Researcher: The surface this binder covers is a patch of helices and loops, with hydrophobic side chains among charged ones, on a helicase from Bacteroidaceae.

The target is: MKTKKTVTPFNMQEIARALREMISEDSPNASEALLSGTREAVFREIFIFHYPSFLEKLYQSIPEVDKDEELICMLVALGQSVKEIAELIYFSPERVELLCASVCRKLNVTEVREMEILMKKLLS

The starting 83-residue minibinder is: MSKREEFEKRIIERAVKMTEEEAADFYIRLKEAIEDVIAAYRSLKGDPSAKEKRKELKQIFKNLLEIAALFFKGRRIKERRKQ

Computed backbone of the complex, before any changes:
Amino acid sequence: MKTKKTVTPFNMQEIARALREMISEDSPNASEALLSGTREAVFREIFIFHYPSFLEKLYQSIPEVDKDEELICMLVALGQSVKEIAELIYFSPERVELLCASVCRKLNVTEVREMEILMKKLLS
Amino acid sequence: MSKREEFEKRIIERAVKMTEEEAADFYIRLKEAIEDVIAAYRSLKGDPSAKEKRKELKQIFKNLLEIAALFFKGRRIKERRKQ
Repeated sequence: MKTKKTVTPFNMQEIARALREMISEDSPNASEALLSGTREAVFREIFIFHYPSFLEKLYQSIPEVDKDEELICMLVALGQSVKEIAELIYFSPERVELLCASVCRKLNVTEVREMEILMKKLLS
Repeated sequence: MSKREEFEKRIIERAVKMTEEEAADFYIRLKEAIEDVIAAYRSLKGDPSAKEKRKELKQIFKNLLEIAALFFKGRRIKERRKQ
């Protein structure tokens, strides 16, 4: 069977941006509801479908990565800043910074920018 | 079994049964629907008279994402059953 058109991936960056835009107009508790529990599982499912090798490559680089760090790495790969990530997953910006620092140490890099570059390479 | 669980099962089962052509068409329609809802939401942003419509669009957006996740889950199940 042949497909005439190549299926292009969902724009996960735009989906993350849209979620944040909708949070900023809603109540102060909207982020608590968007990427926790069921909604986190939904986001992860869509992400993994579009980037099926991402987690495998991540575990090759950081065998000890935990679930919160996985989600941070996904969102960093999608170009989300610390503040944007904190809004999406309902962590303080300080907690997100600590998780990013933990990932950087495990990657043996000193700058978050290096982490960002590496995470974006895992998307491909 | 809750109504939500029945809905989720039905979507997954439909996705498992789709031909490759049906799945490709559904994927494209789903992608376009999500993009259209985002664009519609943005076109109404900042308009106080459109608050209720924006709330409706947010719910549609959330529903579309849930359907997408279930569809992708069903397609992964189908792929495992092939080999």

Modeller: Every structure and effect on binding here is computed, so each is a plausible estimate rather than a measurement. Each round mutates the template, the best binder so far.

Researcher: What about methionine in place of Ile34 and alanine in place of Ile38? These isoleucines touch target Phe10 and Ala18, respectively.

Modeller: The pair ranks worse, and no reliable binding arrangement emerges. Branched side chains may fit here better, though either mutation could be responsible.

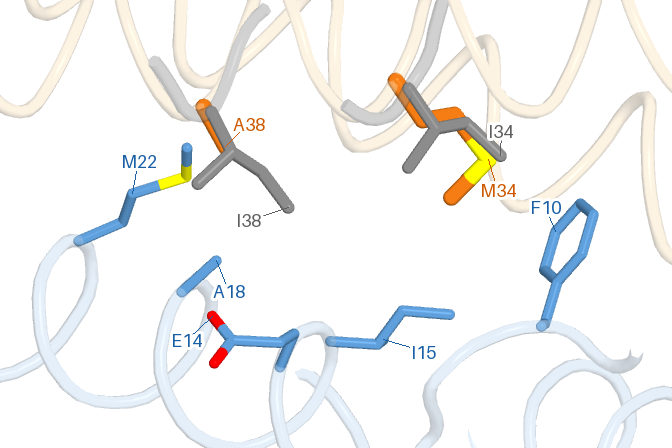
Methionine and alanine (orange) in place of Ile34 and Ile38 (gray), near target Phe10 and Ala18 (blue). Only one of the repeated predictions is pictured each time, with dashes for its possible hydrogen bonds; the text counts only contacts that most of the models share.

Researcher: And proline in place of Phe72, which lies against target Phe10, Ile46, Phe49 and His50?

Modeller: The predicted effect is negative, and the binder's placement becomes uncertain. Proline lacks a backbone amide hydrogen and probably disturbs the binder's third helix.

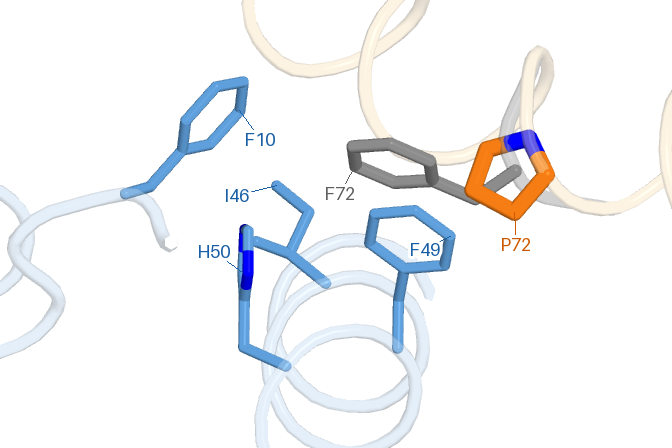
Proline in place of Phe72, near target Phe10, Ile46, Phe49 and His50.

Researcher: What about methionine in place of Phe72, in that same pocket?

Modeller: It scores far above the start and becomes the template. Methionine touches the same target residues, so its flexible chain may simply fit them better than a rigid ring.

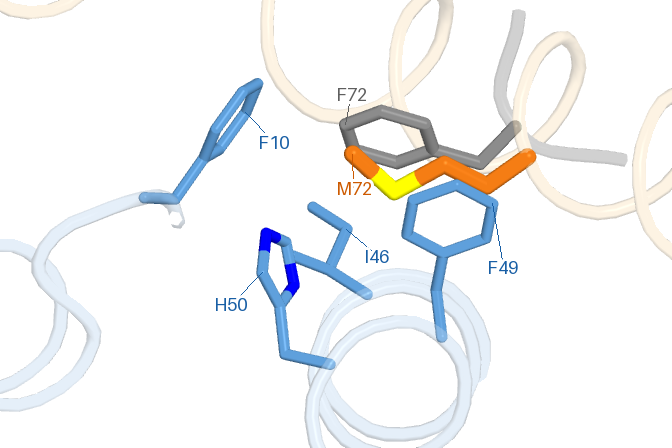
Methionine in place of Phe72, near target Phe10, Ile46, Phe49 and His50.

Researcher: Next come asparagine in place of Glu21, tryptophan in place of Lys31, phenylalanine in place of Ala68 and arginine in place of Ala69. The glutamate grazes target Lys2, the lysine meets target Thr8 through Phe10, and both alanines touch target Ile46.

Modeller: These are computed to be strongly unfavorable, leaving no dependable complex. The alanine sites may lack room for large side chains, but no mutation is isolated.

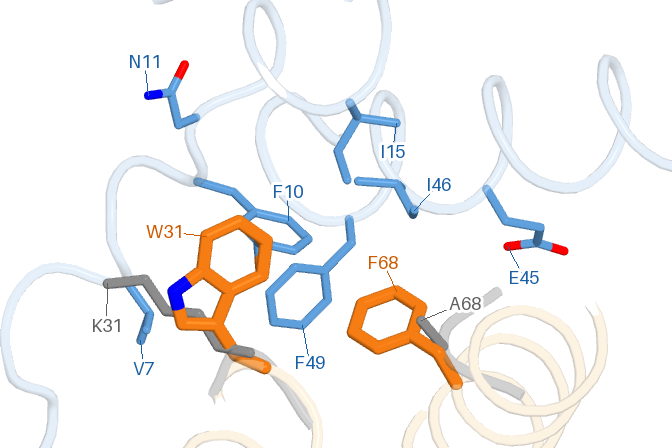
Tryptophan in place of Lys31 and phenylalanine in place of Ala68, near target Phe10 and Ile46.

Researcher: How about aspartate in place of Ala24, which has no steady contact, and valine in place of Arg76, which pairs with target Glu45 and touches Phe49?

Modeller: That ranks far worse. Aspartate reaches target Val7 and valine still touches Phe49, but the salt bridge disappears, a plausible cost.

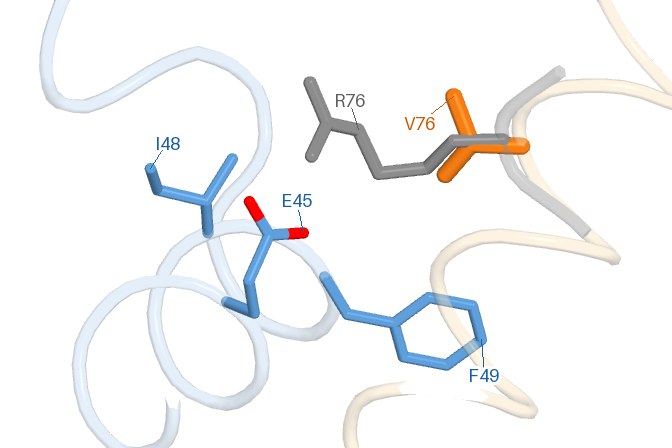
Valine in place of Arg76, near target Glu45 and Phe49.

Researcher: And aspartate in place of Lys62, beside target Arg39, with leucine in place of Arg75, which brushes target Phe49?

Modeller: The predicted effect is positive, and both carry forward. Asp62 forms a salt bridge with Arg39, and Leu75 rests on Phe49. Turning repulsion into attraction and covering an aromatic ring could both help.

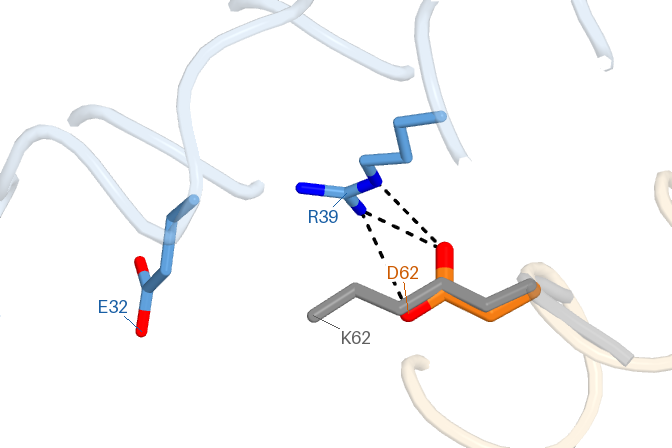
Aspartate in place of Lys62, near target Glu32 and Arg39.

Researcher: What of proline in place of Met72, in its pocket, and arginine in place of Leu75, on target Phe49?

Modeller: This scores far below the template. Proline touches only Phe49, arginine has no lasting partner, and binder Tyr27 loses its hydrogen bond to the target Phe10 backbone. An underfilled pocket likely contributes.

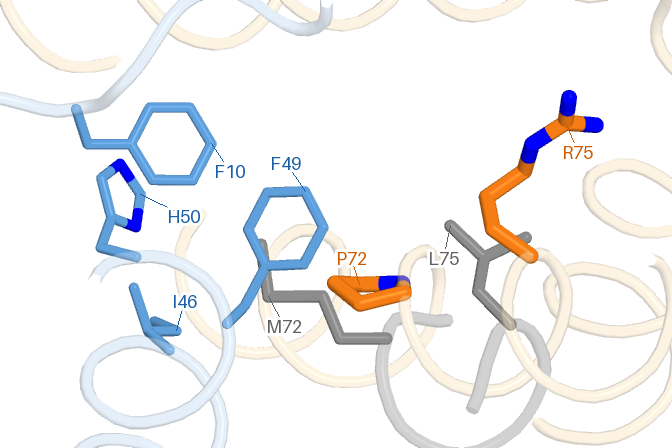
Proline in place of Met72 and arginine in place of Leu75, near target Phe10 and Phe49.

Researcher: Take aspartate in place of Glu21, glutamine in place of Ile28, tryptophan in place of Lys31 and leucine in place of Glu66. The first has no steady partner; the others touch target Val7, Thr8 through Phe10, and Val42, respectively.

Modeller: The set is computed to be favorable and becomes the template. Gln28 hydrogen-bonds to the target Thr8 backbone, Trp31 spreads over target Thr8, Phe10, Asn11 and Ile15, and Leu66 keeps Val42, while Asp21 stays free. A better grip on the target's loop may explain the shared gain.

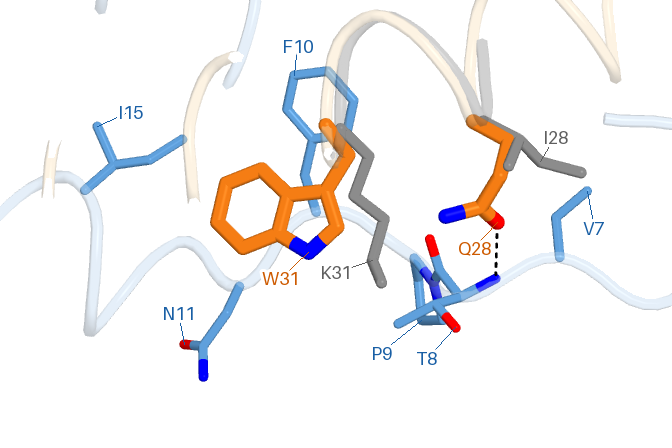
Tryptophan in place of Lys31 and glutamine in place of Ile28, near target Thr8, Phe10 and Ile15.

Researcher: What about arginine in place of Lys45, which pairs with target Glu21, and arginine in place of Leu65, which contacts target Ile15 and Ile46?

Modeller: The predicted effect is strongly negative. Arg45 shifts to the backbone of target Glu25 and Asp26, while Arg65 only skims target Val42. A charge probably suits leucine's hydrophobic site poorly.

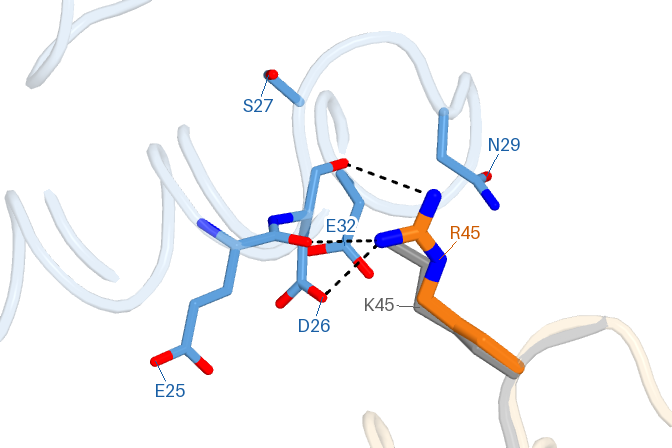
Arginine in place of Lys45, with the old binder overlaid on the new pose, near target Glu25 and Asp26.

Researcher: And tryptophan in place of Tyr27 with phenylalanine in place of Ile34? Both old residues touch target Phe10, and the tyrosine hydrogen-bonds to its backbone and to target His50.

Modeller: They rank far worse, with no trustworthy placement. Extra bulk may crowd Phe10, and tryptophan lacks tyrosine's hydroxyl.

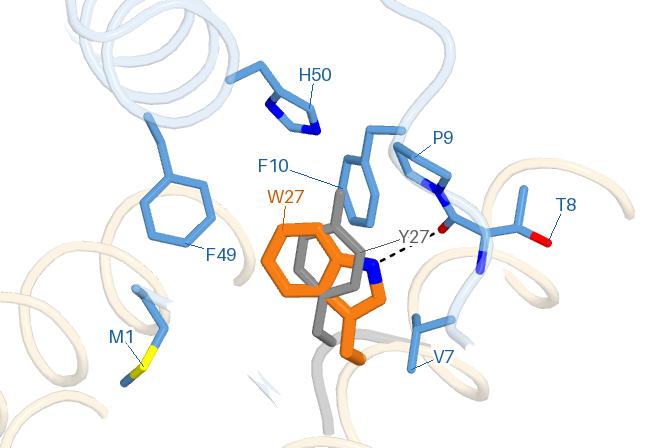
Tryptophan in place of Tyr27, near target Phe10, Phe49 and His50.

Researcher: Consider lysine in place of Glu20, which has no regular partner, and leucine in place of Lys58, which contacts target Met22 and pairs with Glu32.

Modeller: The ranking is about level, so the template stays. Lys20 remains free, and Leu58 still touches Met22 but loses the lysine's hydrogen bond and salt bridge, suggesting those are dispensable.

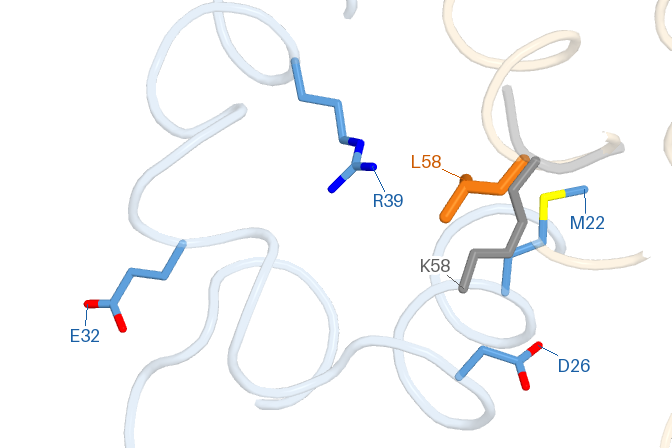
Leucine in place of Lys58, near target Met22 and Glu32.

Researcher: How about alanine in place of Arg54, which pairs with target Asp26, and tryptophan in place of Phe61, which covers target Ala18, Leu19 and Met22?

Modeller: That scores below the template. Tryptophan adds target Ile15, but alanine loses contact, and binder Lys58 switches from target Glu32 to Asp26. Either the missing arginine or the larger ring might be the cost.

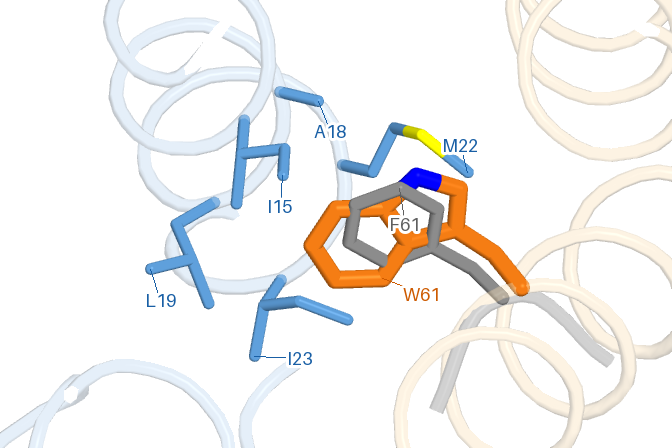
Tryptophan in place of Phe61, near target Ile15, Ala18, Leu19 and Met22.

Researcher: Now leucine in place of Gln28, tryptophan in place of Tyr41, leucine in place of Phe61 and threonine in place of Met72. The glutamine bonds to target Thr8, both rings touch target Met22, and the methionine fills its pocket.

Modeller: Together they are computed to be highly unfavorable. The complex is too uncertain to show why, though threonine may be too short and polar for the pocket.

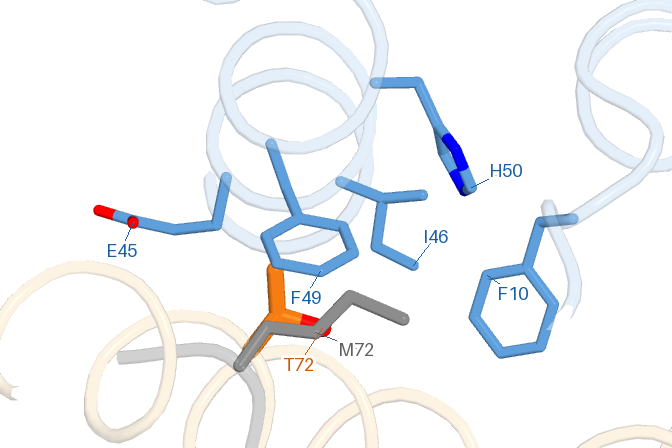
Threonine in place of Met72, near target Phe10, Ile46 and Phe49.

Researcher: What about leucine in place of Ala24, lysine in place of Trp31, phenylalanine in place of Asp62 and glutamate in place of Leu66? In order, the old residues graze target Val7, cover Phe10 and Ile15, pair with Arg39 and touch Val42.

Modeller: The predicted effect is roughly neutral, and the template stands. Lys31 hydrogen-bonds to target Thr8, Phe62 lies against target Leu19 and Arg39, and the others keep their partners. New packing may offset the lost salt bridge and tryptophan contacts.

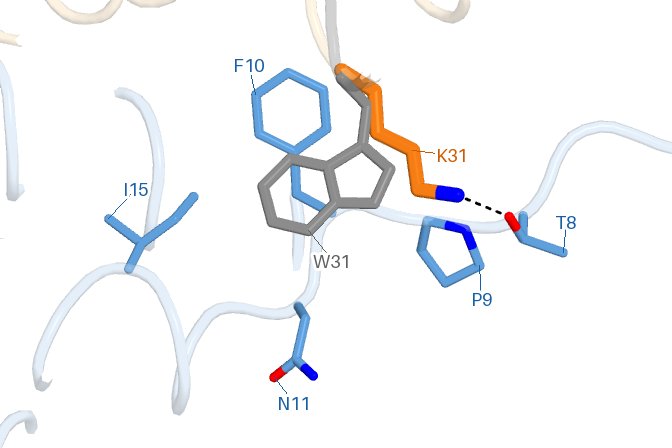
Lysine in place of Trp31, near target Thr8, Phe10 and Ile15.

Researcher: And alanine in place of Lys3, glutamate in place of Asp21, lysine in place of Trp31 and proline in place of Met72? The first two lack steady contacts; the others flank target Phe10.

Modeller: This ranks far worse. The first two stay free and Lys31 bonds to target Thr8, but proline retains only target Phe49. Binder Tyr27 and Gln28 lose their bonds to the target backbone. Proline is the likeliest cause, given its earlier result alone.

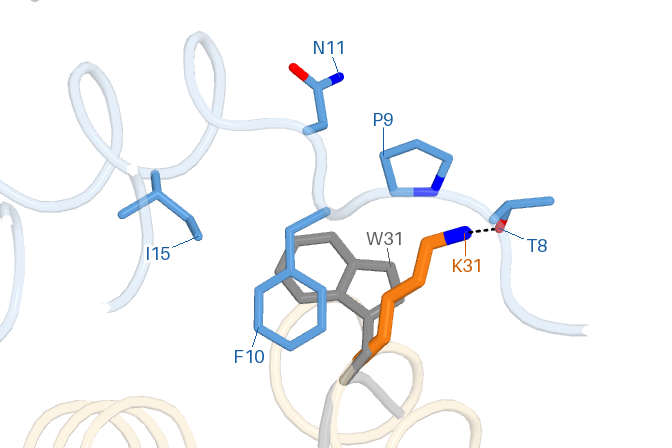
Lysine in place of Trp31, beside target Thr8, Pro9 and Phe10.

Researcher: What of tyrosine in place of Asp62, the partner of target Arg39, and alanine in place of Phe71, which has no stable target contact?

Modeller: The pair is computed to be unfavorable. Tyr62 touches target Leu19 and Arg39, while binder Tyr27 loses its hydrogen bonds. Since Phe62 was tolerated in another combination, removing Phe71 may weaken the binder's internal support.

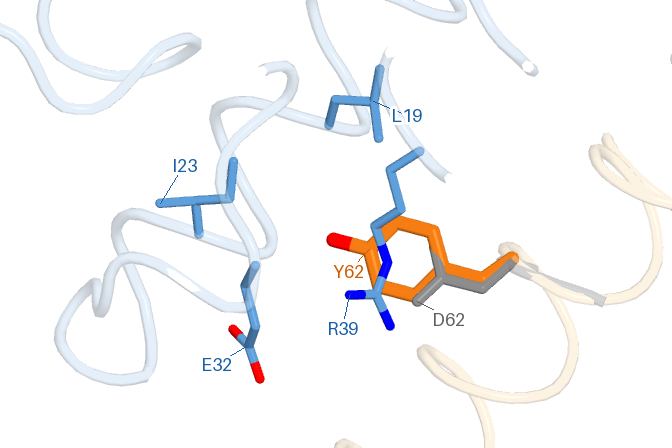
Tyrosine in place of Asp62, near target Leu19 and Arg39.

Researcher: How about glutamate in place of Asp25, methionine in place of Trp31, and tryptophan in place of both Leu65 and Met72? The aspartate has no steady partner; the others share target Phe10, Ile15 and Ile46 among them.

Modeller: It scores far below the template, without a credible docking arrangement. Two tryptophans may overfill the space around Ile46.

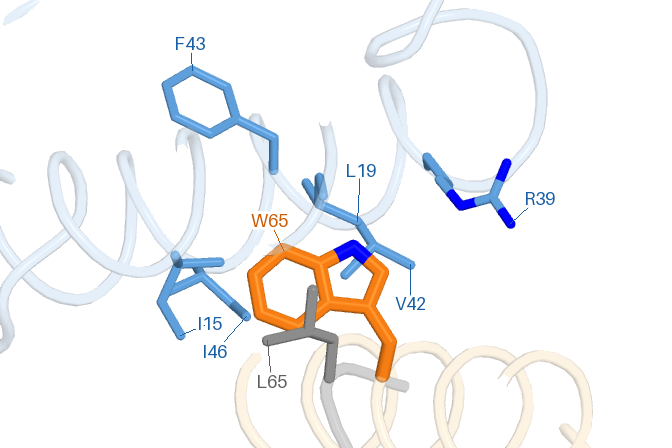
Tryptophan in place of Leu65, near target Ile15, Val42 and Ile46.

Researcher: Which design comes out best overall?

Modeller: The round-eight template, carrying Asp21, Gln28, Trp31, Asp62, Leu66, Met72 and Leu75. It ranks far better than the start, with a confidently predicted interface.

Its sequence is: MSKREEFEKRIIERAVKMTEDEAADFYQRLWEAIEDVIAAYRSLKGDPSAKEKRKELKQIFDNLLLIAALFMKGLRIKERRKQ

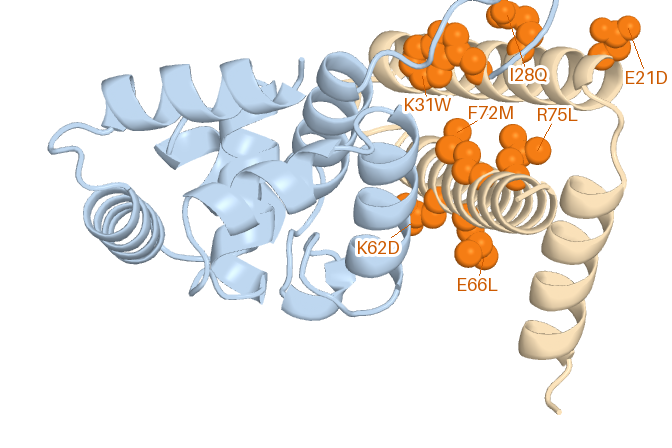
The final complex, with the target pale blue, the binder pale orange and side chains differing from the start as orange spheres.

Researcher: So what does this target want from a binder?

Modeller: The predictions favor closely fitted hydrophobic cover of target Phe10, Ile15, Ile46 and Phe49. Flexible methionine at binder position 72 is the only isolated gain. Evidence from combined mutations supports keeping the binder's hydrogen-bonding Tyr27, aliphatic Ile34, Ile38 and Leu65, aromatic Phe61, and small Ala68 and Ala69.

Around that core, they favor Asp62 facing target Arg39, Leu75 on target Phe49 and Arg76 facing target Glu45. Binder Gln28 and Trp31 appear to suit the target's loop, although positions 31, 58, 62 and 66 tolerate alternatives in some combinations. The predictions argue against proline at 72 and, less directly, against charge at 65 or extra bulk in the core.